The target is an RHS repeat domain-containing protein from Bacillota. Its binding site consists of an exposed strand edge and the neighboring face of a sheet, where hydrophobic side chains lie among charged ones.

Target sequence: MYDDDNRLIEVKNASGATIASFTYDQLGRRISKTTSNGTIYYHYDGDSNQVLYETDANNNIVAEYTWDVHDRPVTMTRNGTTYYYYVNGHGDVTALTDANGNVVA

The starting design is a 92-residue minibinder: PPRKKRVIENEDYIIIIEAVREGGEIDLTIRIIRKDKGVTLEAKLKVPGVSERELVKEFVEIILELAGLETEELKEELFEAVIEILEELESQ

Predicted structure:
Amino acid sequence: MYDDDNRLIEVKNASGATIASFTYDQLGRRISKTTSNGTIYYHYDGDSNQVLYETDANNNIVAEYTWDVHDRPVTMTRNGTTYYYYVNGHGDVTALTDANGNVVA
Amino acid sequence: PPRKKRVIENEDYIIIIEAVREGGEIDLTIRIIRKDKGVTLEAKLKVPGVSERELVKEFVEIILELAGLETEELKEELFEAVIEILEELESQ
Repeated sequence: MYDDDNRLIEVKNASGATIASFTYDQLGRRISKTTSNGTIYYHYDGDSNQVLYETDANNNIVAEYTWDVHDRPVTMTRNGTTYYYYVNGHGDVTALTDANGNVVA
Repeated sequence: PPRKKRVIENEDYIIIIEAVREGGEIDLTIRIIRKDKGVTLEAKLKVPGVSERELVKEFVEIILELAGLETEELKEELFEAVIEILEELESQ
């Protein structure tokens, strides 16, 4: 199967070298991002826009996400560290904390 | 082939939007030249038209972010310019 069914965004510098490329599926969701640091792949919950996890080119999980039954984010785990989302009554993310409750974003 | 070009320019940058209709798709190219940094980036995307508004929005955001020009004002301005070009080519 060809990748012709996926959309491609390719960014080049003045020398014509590709500095970033991004692929998208038929639902418009990002499948991959490639930079000088390597390629990250995005994996979704069915046909939703909810990213469940991200992998590198060696299929190592580099980020994981959990979601509640109302499609609100609950946690993000990156490089073995878990961060917690705080969401107001309107569904807006208001904070991201580490495991000690310190606000990190 | 039908084509359109738009330029957004001020003292700090030049943004060149080019679109060429080839059959059922439009080849969209955005080039950004940072006058103050000497940086030139070029991004390419093929879309059938405005039906892919969300992907066009992503495309605009990516090139602006990589060029270091990502502001809400410029994102909106560039996105609107691209959509206008796509609408013009679709009506051609």

All structures and outcomes here come from computation, and none has been measured.

The binder's fourth strand lies along the target's edge, with T40, E42 and K44 making backbone hydrogen bonds to target A14, K12 and E10. Its first helix covers the sheet with L55, F59, I62 and L66, while its E52 and E58 form salt bridges with target R7 and R30. Each mutant is made from the best design so far, called the template, and compared with it. Swaps always refer to the binder.

What happens when the fourth strand takes L41T/A43H/K44S?

Result: Predicted binding is greatly reduced. T41 loses leucine's contact with target N13, and H43 finds no lasting partner. The binder sits differently, with the backbone at position 44 bonding to target A14 instead of E10. Side chains, it seems, can decide how strands line up even when backbone atoms make the bonds.

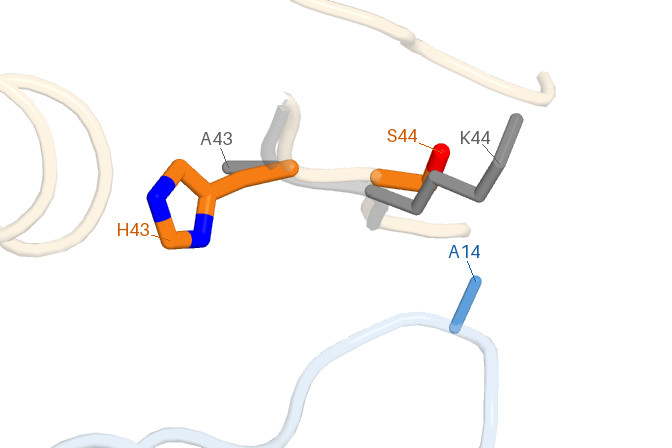
K44S and A43H near target A14, with the old binder laid onto the new pose, old side chains in gray, new ones in orange and target residues in blue. Dashes in these pictures mark polar contacts in a single prediction; some don't hold up in repeat predictions, and the text doesn't count them.

How does T40D/E58D fare, with aspartate in both strand and helix?

Result: The predicted effect is positive, and this mutant becomes the template. D40 keeps the backbone bond to target A14 and now rests against that residue too. D58, though shorter than glutamate, retains the hydrogen bond to target Y24 and the salt bridge to R30. Binder K44 loses its backbone bond, but L41 and A43 settle onto target V11, and binder E65 pairs with target K33. A closer overall fit may explain the gain, which cannot be assigned to either swap alone.

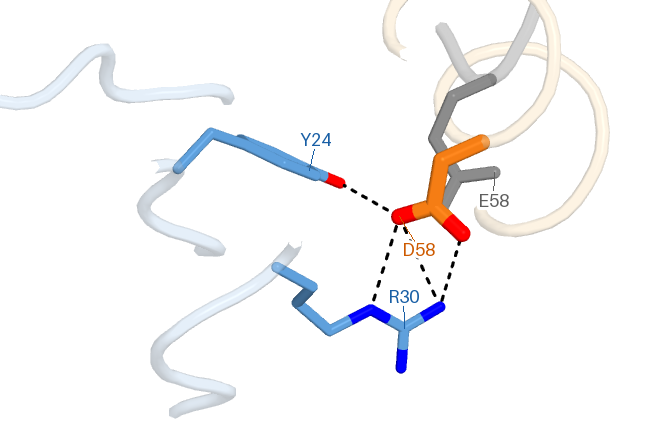
E58D beside target Y24 and R30.

What do the larger side chains of A43L/L66Y do?

Result: The calculation disfavors them. L43 reaches beyond target V11 to I9 and E10, and Y66 keeps leucine's contacts with target V11, A20 and F22. However, binder I62 leaves target I9, and binder E65 loses its salt bridge. Added bulk may prop the helix away from the sheet.

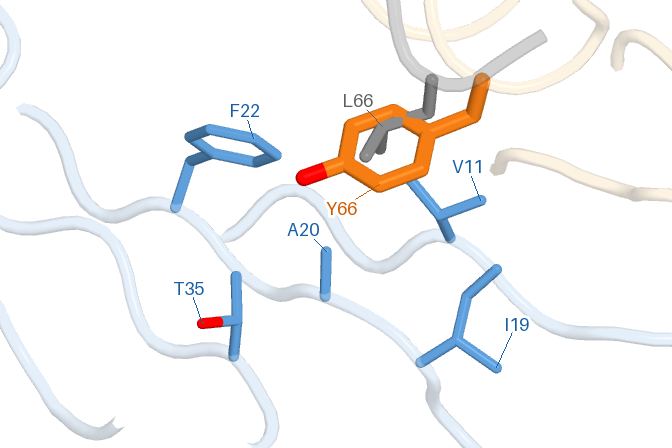
L66Y among target V11, I19, A20, F22 and T35.

How does the binder respond to L41F/E52H/I62R?

Result: There is a large predicted loss, and the binder cannot be placed reliably. In the template, L41 touches target V11, N13 and I19, E52 pairs with target R7, and I62 covers target I9 and F22. Putting a charge on that hydrophobic patch is plausibly costly, though the other swaps may contribute.

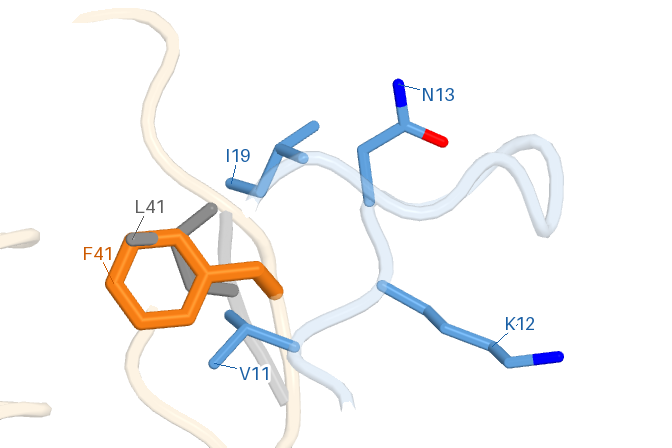
L41F with target V11, K12, N13 and I19.

What if D40V/E52V/E54L replaces acidic side chains with hydrophobic ones?

Result: Predicted binding is reduced. V40 loses the backbone bond to target A14, V52 cannot keep the salt bridge to target R7, and L54 only grazes target G28 and N49. Binder K44 and K46 gain backbone bonds to target E10 and L8, but these apparently fail to make up for the losses, which include packing by binder L41 and I62.

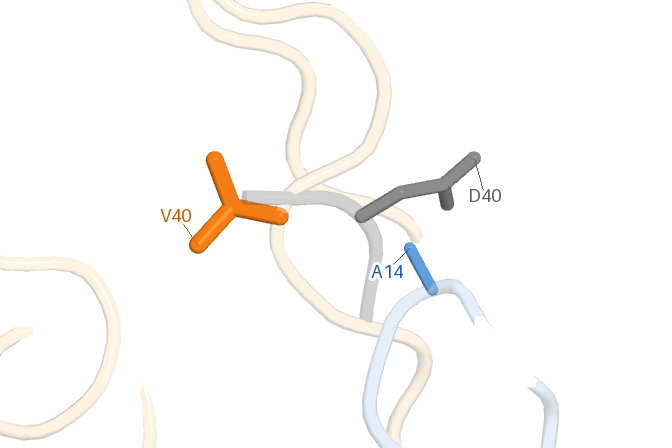
D40V next to target A14.

What comes of shortening side chains with L41V/E52A/E65D?

Result: The predicted effect is strongly negative, with no dependable binding arrangement. Alanine cannot form the salt bridge to target R7, while V41 and D65 may fall short of target I19 and K33. These explanations are inferred from the template's contacts alone.

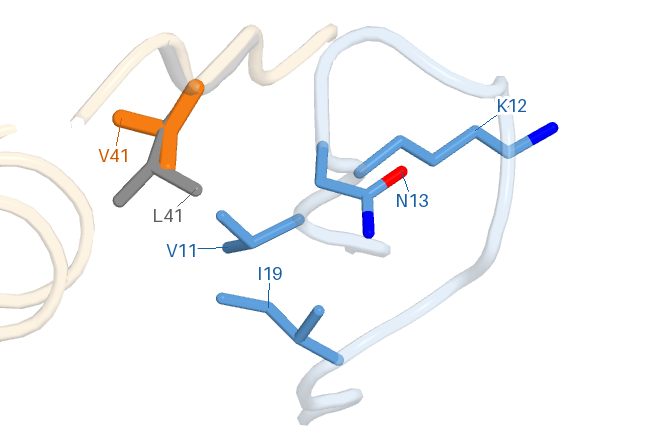
L41V laid onto the earlier design's pose, with target V11, K12, N13 and I19.

Where does K44T/D58E/F59L leave the design?

Result: Predicted binding is essentially unchanged, so the template stays. L59 covers target I9 as phenylalanine does, and E58 keeps aspartate's partners, target Y24 and R30. T44 gains a backbone bond to target E10, while the strand's packing against target V11 and the salt bridge to target K33 lapse. Gains and losses may roughly cancel.

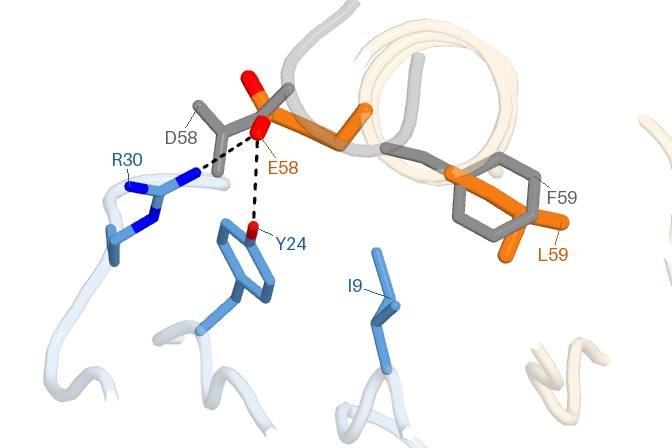
D58E and F59L with target I9, Y24 and R30.

What is the effect of L45I/E52Q/F59Y?

Result: The mutant shows a predicted loss and sits in a different position. Binder residues 45 and 59 both leave target I9, with I45 moving to target L8 and V11, and Y59 to V11. Q52 hydrogen bonds to target N6 in place of the salt bridge to R7. Even chemically modest swaps can together rearrange a modelled interface.

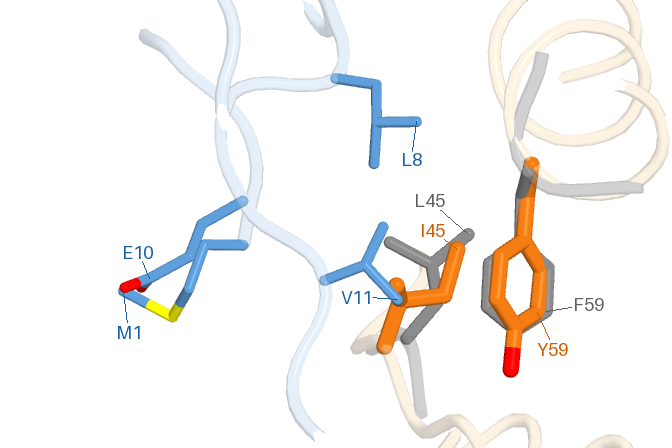
L45I and F59Y with target M1, L8, E10 and V11, the old binder laid onto the new pose.

How does K44V/K46Y/L66H compare with the template?

Result: It is heavily disfavored by the calculation, which finds no trustworthy placement. Both lysines are marginal to the template's interface, whereas L66 nestles against target V11, A20 and F22. A polar histidine on that hydrophobic surface is a likely cause, though it is not tested alone.

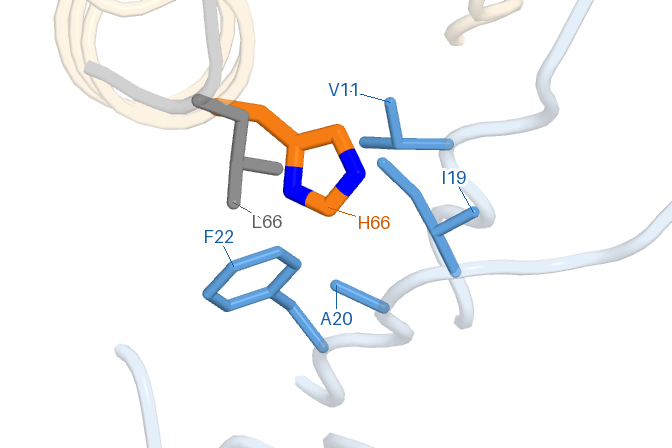
L66H laid onto the earlier design's pose, with target V11, I19, A20 and F22.

What follows from E54K/L55Q/D58N in the first helix?

Result: The predicted effect is negative. K54 meets target G28, and Q55 and N58 hydrogen bond to the backbone of target D25 and G28. But Q55 gives up leucine's contact with target Y24, and neutral N58 loses both the hydrogen bond to that tyrosine and the salt bridge to target R30. The new polar contacts seem a poor exchange.

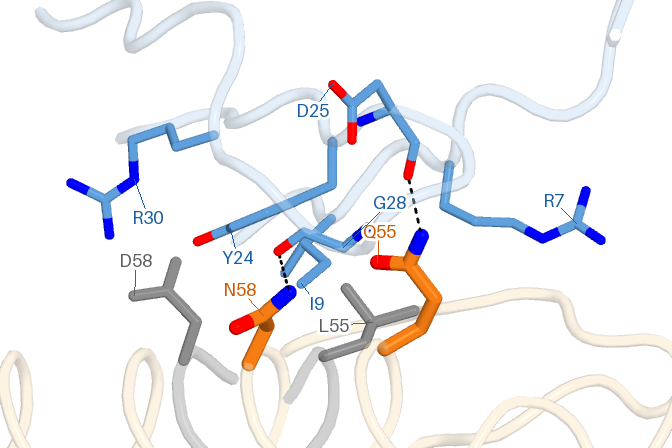
L55Q and D58N with target R7, I9, Y24, D25, G28 and R30.

And what of K46R/P48E/L55S?

Result: Predicted binding is sharply reduced. R46 only brushes the target, and position 48 has no stable contact before or after. Small, polar S55 loses leucine's packing against target R7 and Y24, and binder I62 shifts from target I9 to R30. The contacts point to L55 as a probable anchor for the helix.

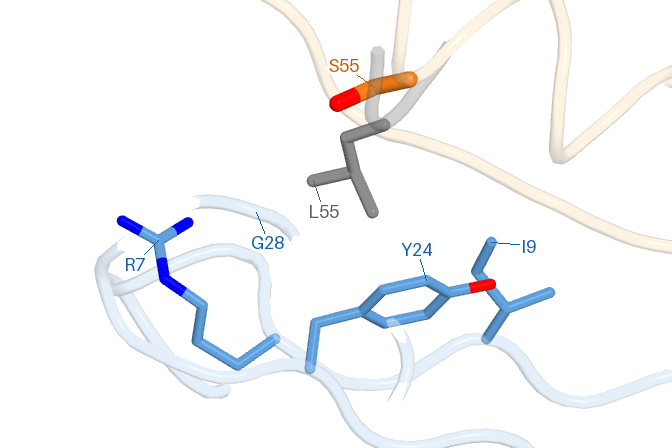
L55S with target R7, I9, Y24 and G28.

What does K46L/L66V change?

Result: It brings a large predicted loss. Position 46 stays at the fringe of target R7. V66 keeps target V11 but trades A20 and F22 for I19, and binder I62 loses target I9. Valine is shorter than leucine and less suited to a helix, so being hydrophobic may not be enough here.

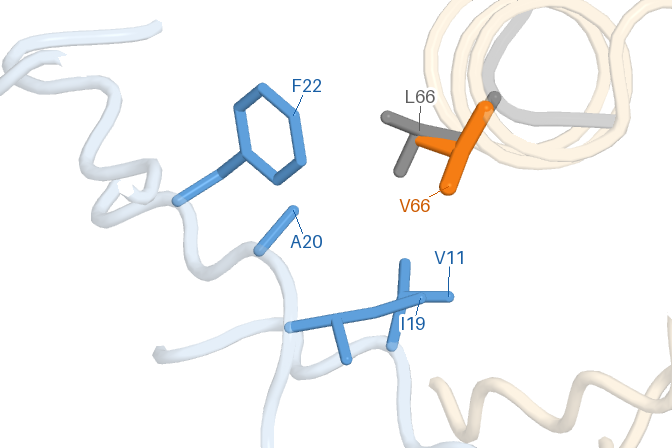
L66V with target V11, I19, A20 and F22.

How does the calculation treat L41E/P48W/F59Y?

Result: The mutant is disfavored. E41 holds on to target I19 but loses V11 and N13, W48 hardly reaches target R7, and Y59 stays on target I9. Binder I62, E65 and L66 also lose contacts. A carboxylate at 41 probably suits the surface around target V11 less well than leucine.

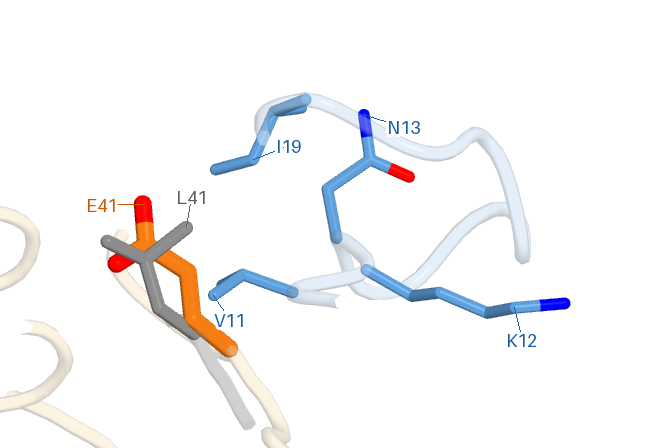
L41E with target V11, K12, N13 and I19.

What happens with the neighboring swaps D40L/L41F?

Result: Predicted binding is much reduced, and the binder's position becomes uncertain. In the template these residues hold one end of the strand against target V11, N13, A14 and I19. Both mutants with F41 lose a reliable pose, which suggests the ring fits poorly, although each carries other swaps.

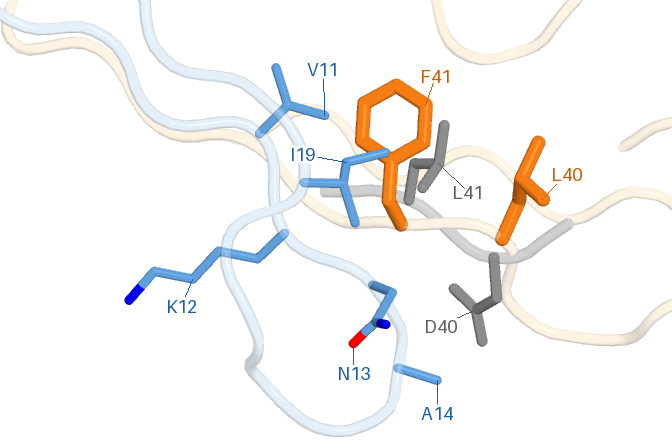
L41F and D40L laid onto the earlier design's pose, with target V11, K12, N13, A14 and I19.

How do the polar swaps E42T/E52D/D58Q play out?

Result: They give a predicted loss. T42 preserves the backbone bond to target K12, and D52 the salt bridge to target R7. Q58 still hydrogen bonds to target Y24 but has no charge to pair with R30. The missing charge may matter, as may the loss of strand packing on target V11 and of the bridge to target K33.

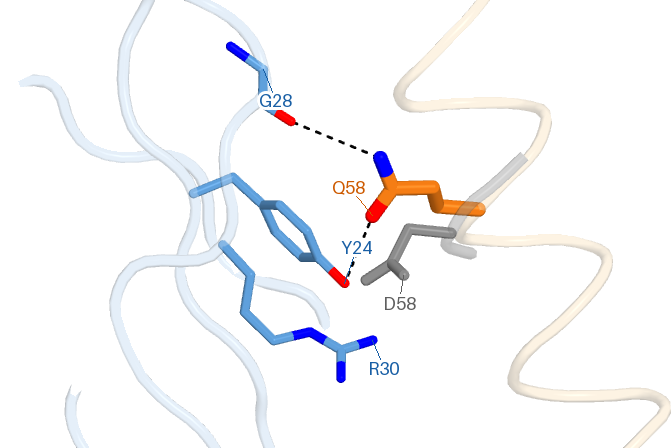
D58Q with target Y24, G28 and R30.

Where does D40S/L41E/I63M take the design?

Result: The predicted effect is strongly negative, and the binder shifts position. S40 loses the backbone bond to target A14. E41 gives up leucine's packing on target V11 and N13 and only skims I19, as does M63 from the helix. Loosening this end of the strand may be what lets the binder slip.

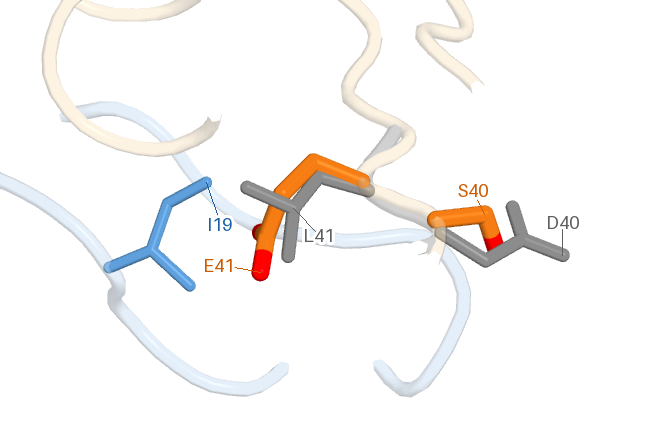
L41E and D40S near target I19, with the old binder laid onto the new pose.

What does K46R/E54L/I83M do?

Result: Predicted binding is improved, making this mutant the template. Where E54 only skims target G28, L54 lies against both G28 and R29 in the target's loop. R46 remains peripheral, and M83 in the second helix makes no persistent target contact. The new packing is the most visible explanation, but it is not isolated. E54L and K46R each appear earlier in a disfavored mutant, so the accompanying swaps matter.

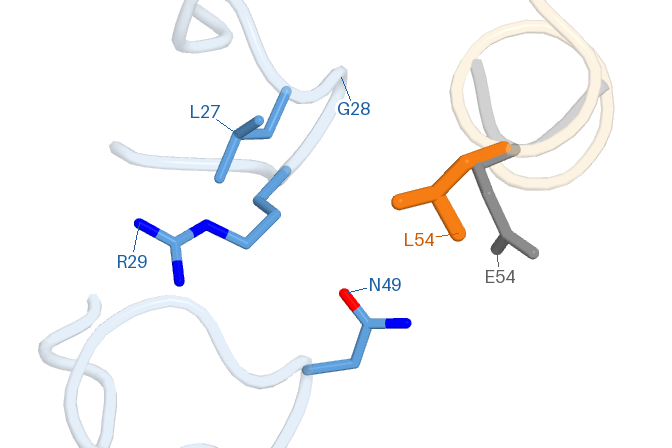
E54L with target L27, G28, R29 and N49.

What if K44S/L45V/L55V trims the strand and helix?

Result: The calculation strongly disfavors it and yields no convincing pose. The template's L45 rests on target I9 and its L55 on target Y24, while its K44 scarcely meets the target. The valines may be too short to maintain that packing.

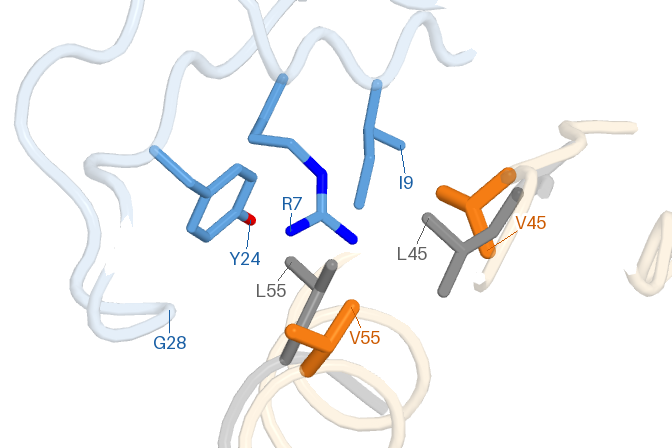
L55V and L45V laid onto the earlier design's pose, with target R7, I9, Y24 and G28.

How does K44S/P48A fare?

Result: Predicted binding is about the same, and the template stays. S44, like lysine, only grazes target I9 and E10, and loop position 48 still has no lasting contact. Binder R46 gains a backbone hydrogen bond with target R7, to no evident benefit. That K44S is tolerated here suggests the valines cause the previous mutant's loss.

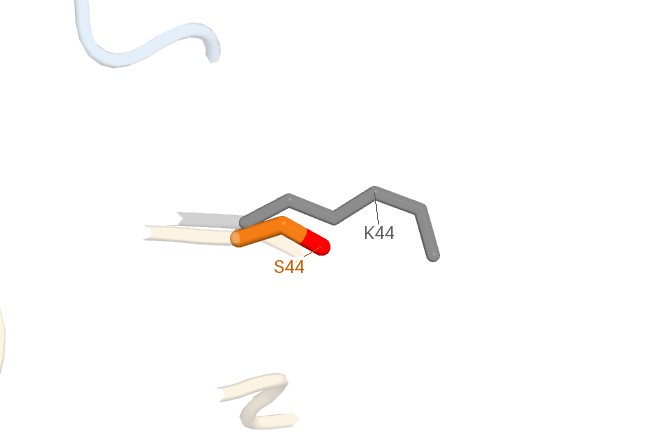
K44S, with no target residue close enough to be drawn.

The best design carries T40D/K46R/E54L/E58D/I83M. Its predicted binding is improved over the start, and its interface is modelled with confidence.

Final sequence: PPRKKRVIENEDYIIIIEAVREGGEIDLTIRIIRKDKGVDLEAKLRVPGVSERLLVKDFVEIILELAGLETEELKEELFEAVMEILEELESQ

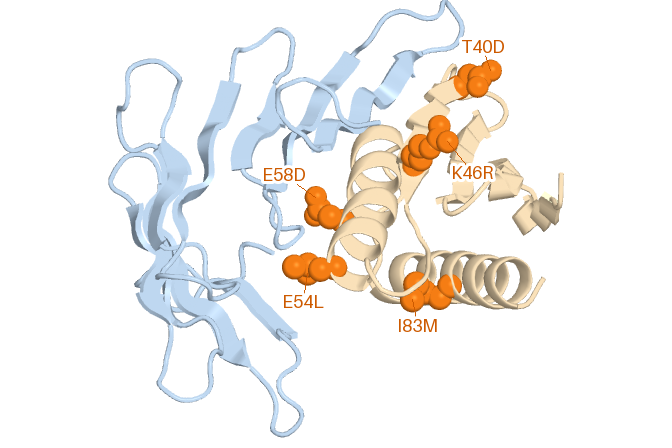
The whole final complex, with the target in pale blue, the binder in pale orange and the side chains that differ from the start as orange spheres.

What does this target want from a binder? Every mutant combines swaps, so each position's preference is an inference. The predictions favor a strand paired with the target's edge, with binder D40 and E42 bonding to the backbone of target A14 and K12. Along that strand, they favor leucine at 41 against target V11, N13 and I19, a small residue at 43, and leucine at 45 on target I9.

On the binder's helix, they favor hydrophobic side chains of matching size: L55 on target Y24, phenylalanine or leucine at 59 on target I9, I62 on target I9 and F22, and L66 on target V11, A20 and F22. L54 may extend this packing to the target's loop. Around that core, acids at binder 52, 58 and 65 pair with target R7, R30 and K33, while binder 44 and 48 appear more forgiving.

The calculations argue against neutralizing the acids at 52 and 58, placing polar or charged groups on the hydrophobic patch, and replacing the leucines at 41, 55 or 66, since every mutant that changes one of those leucines shows a predicted loss.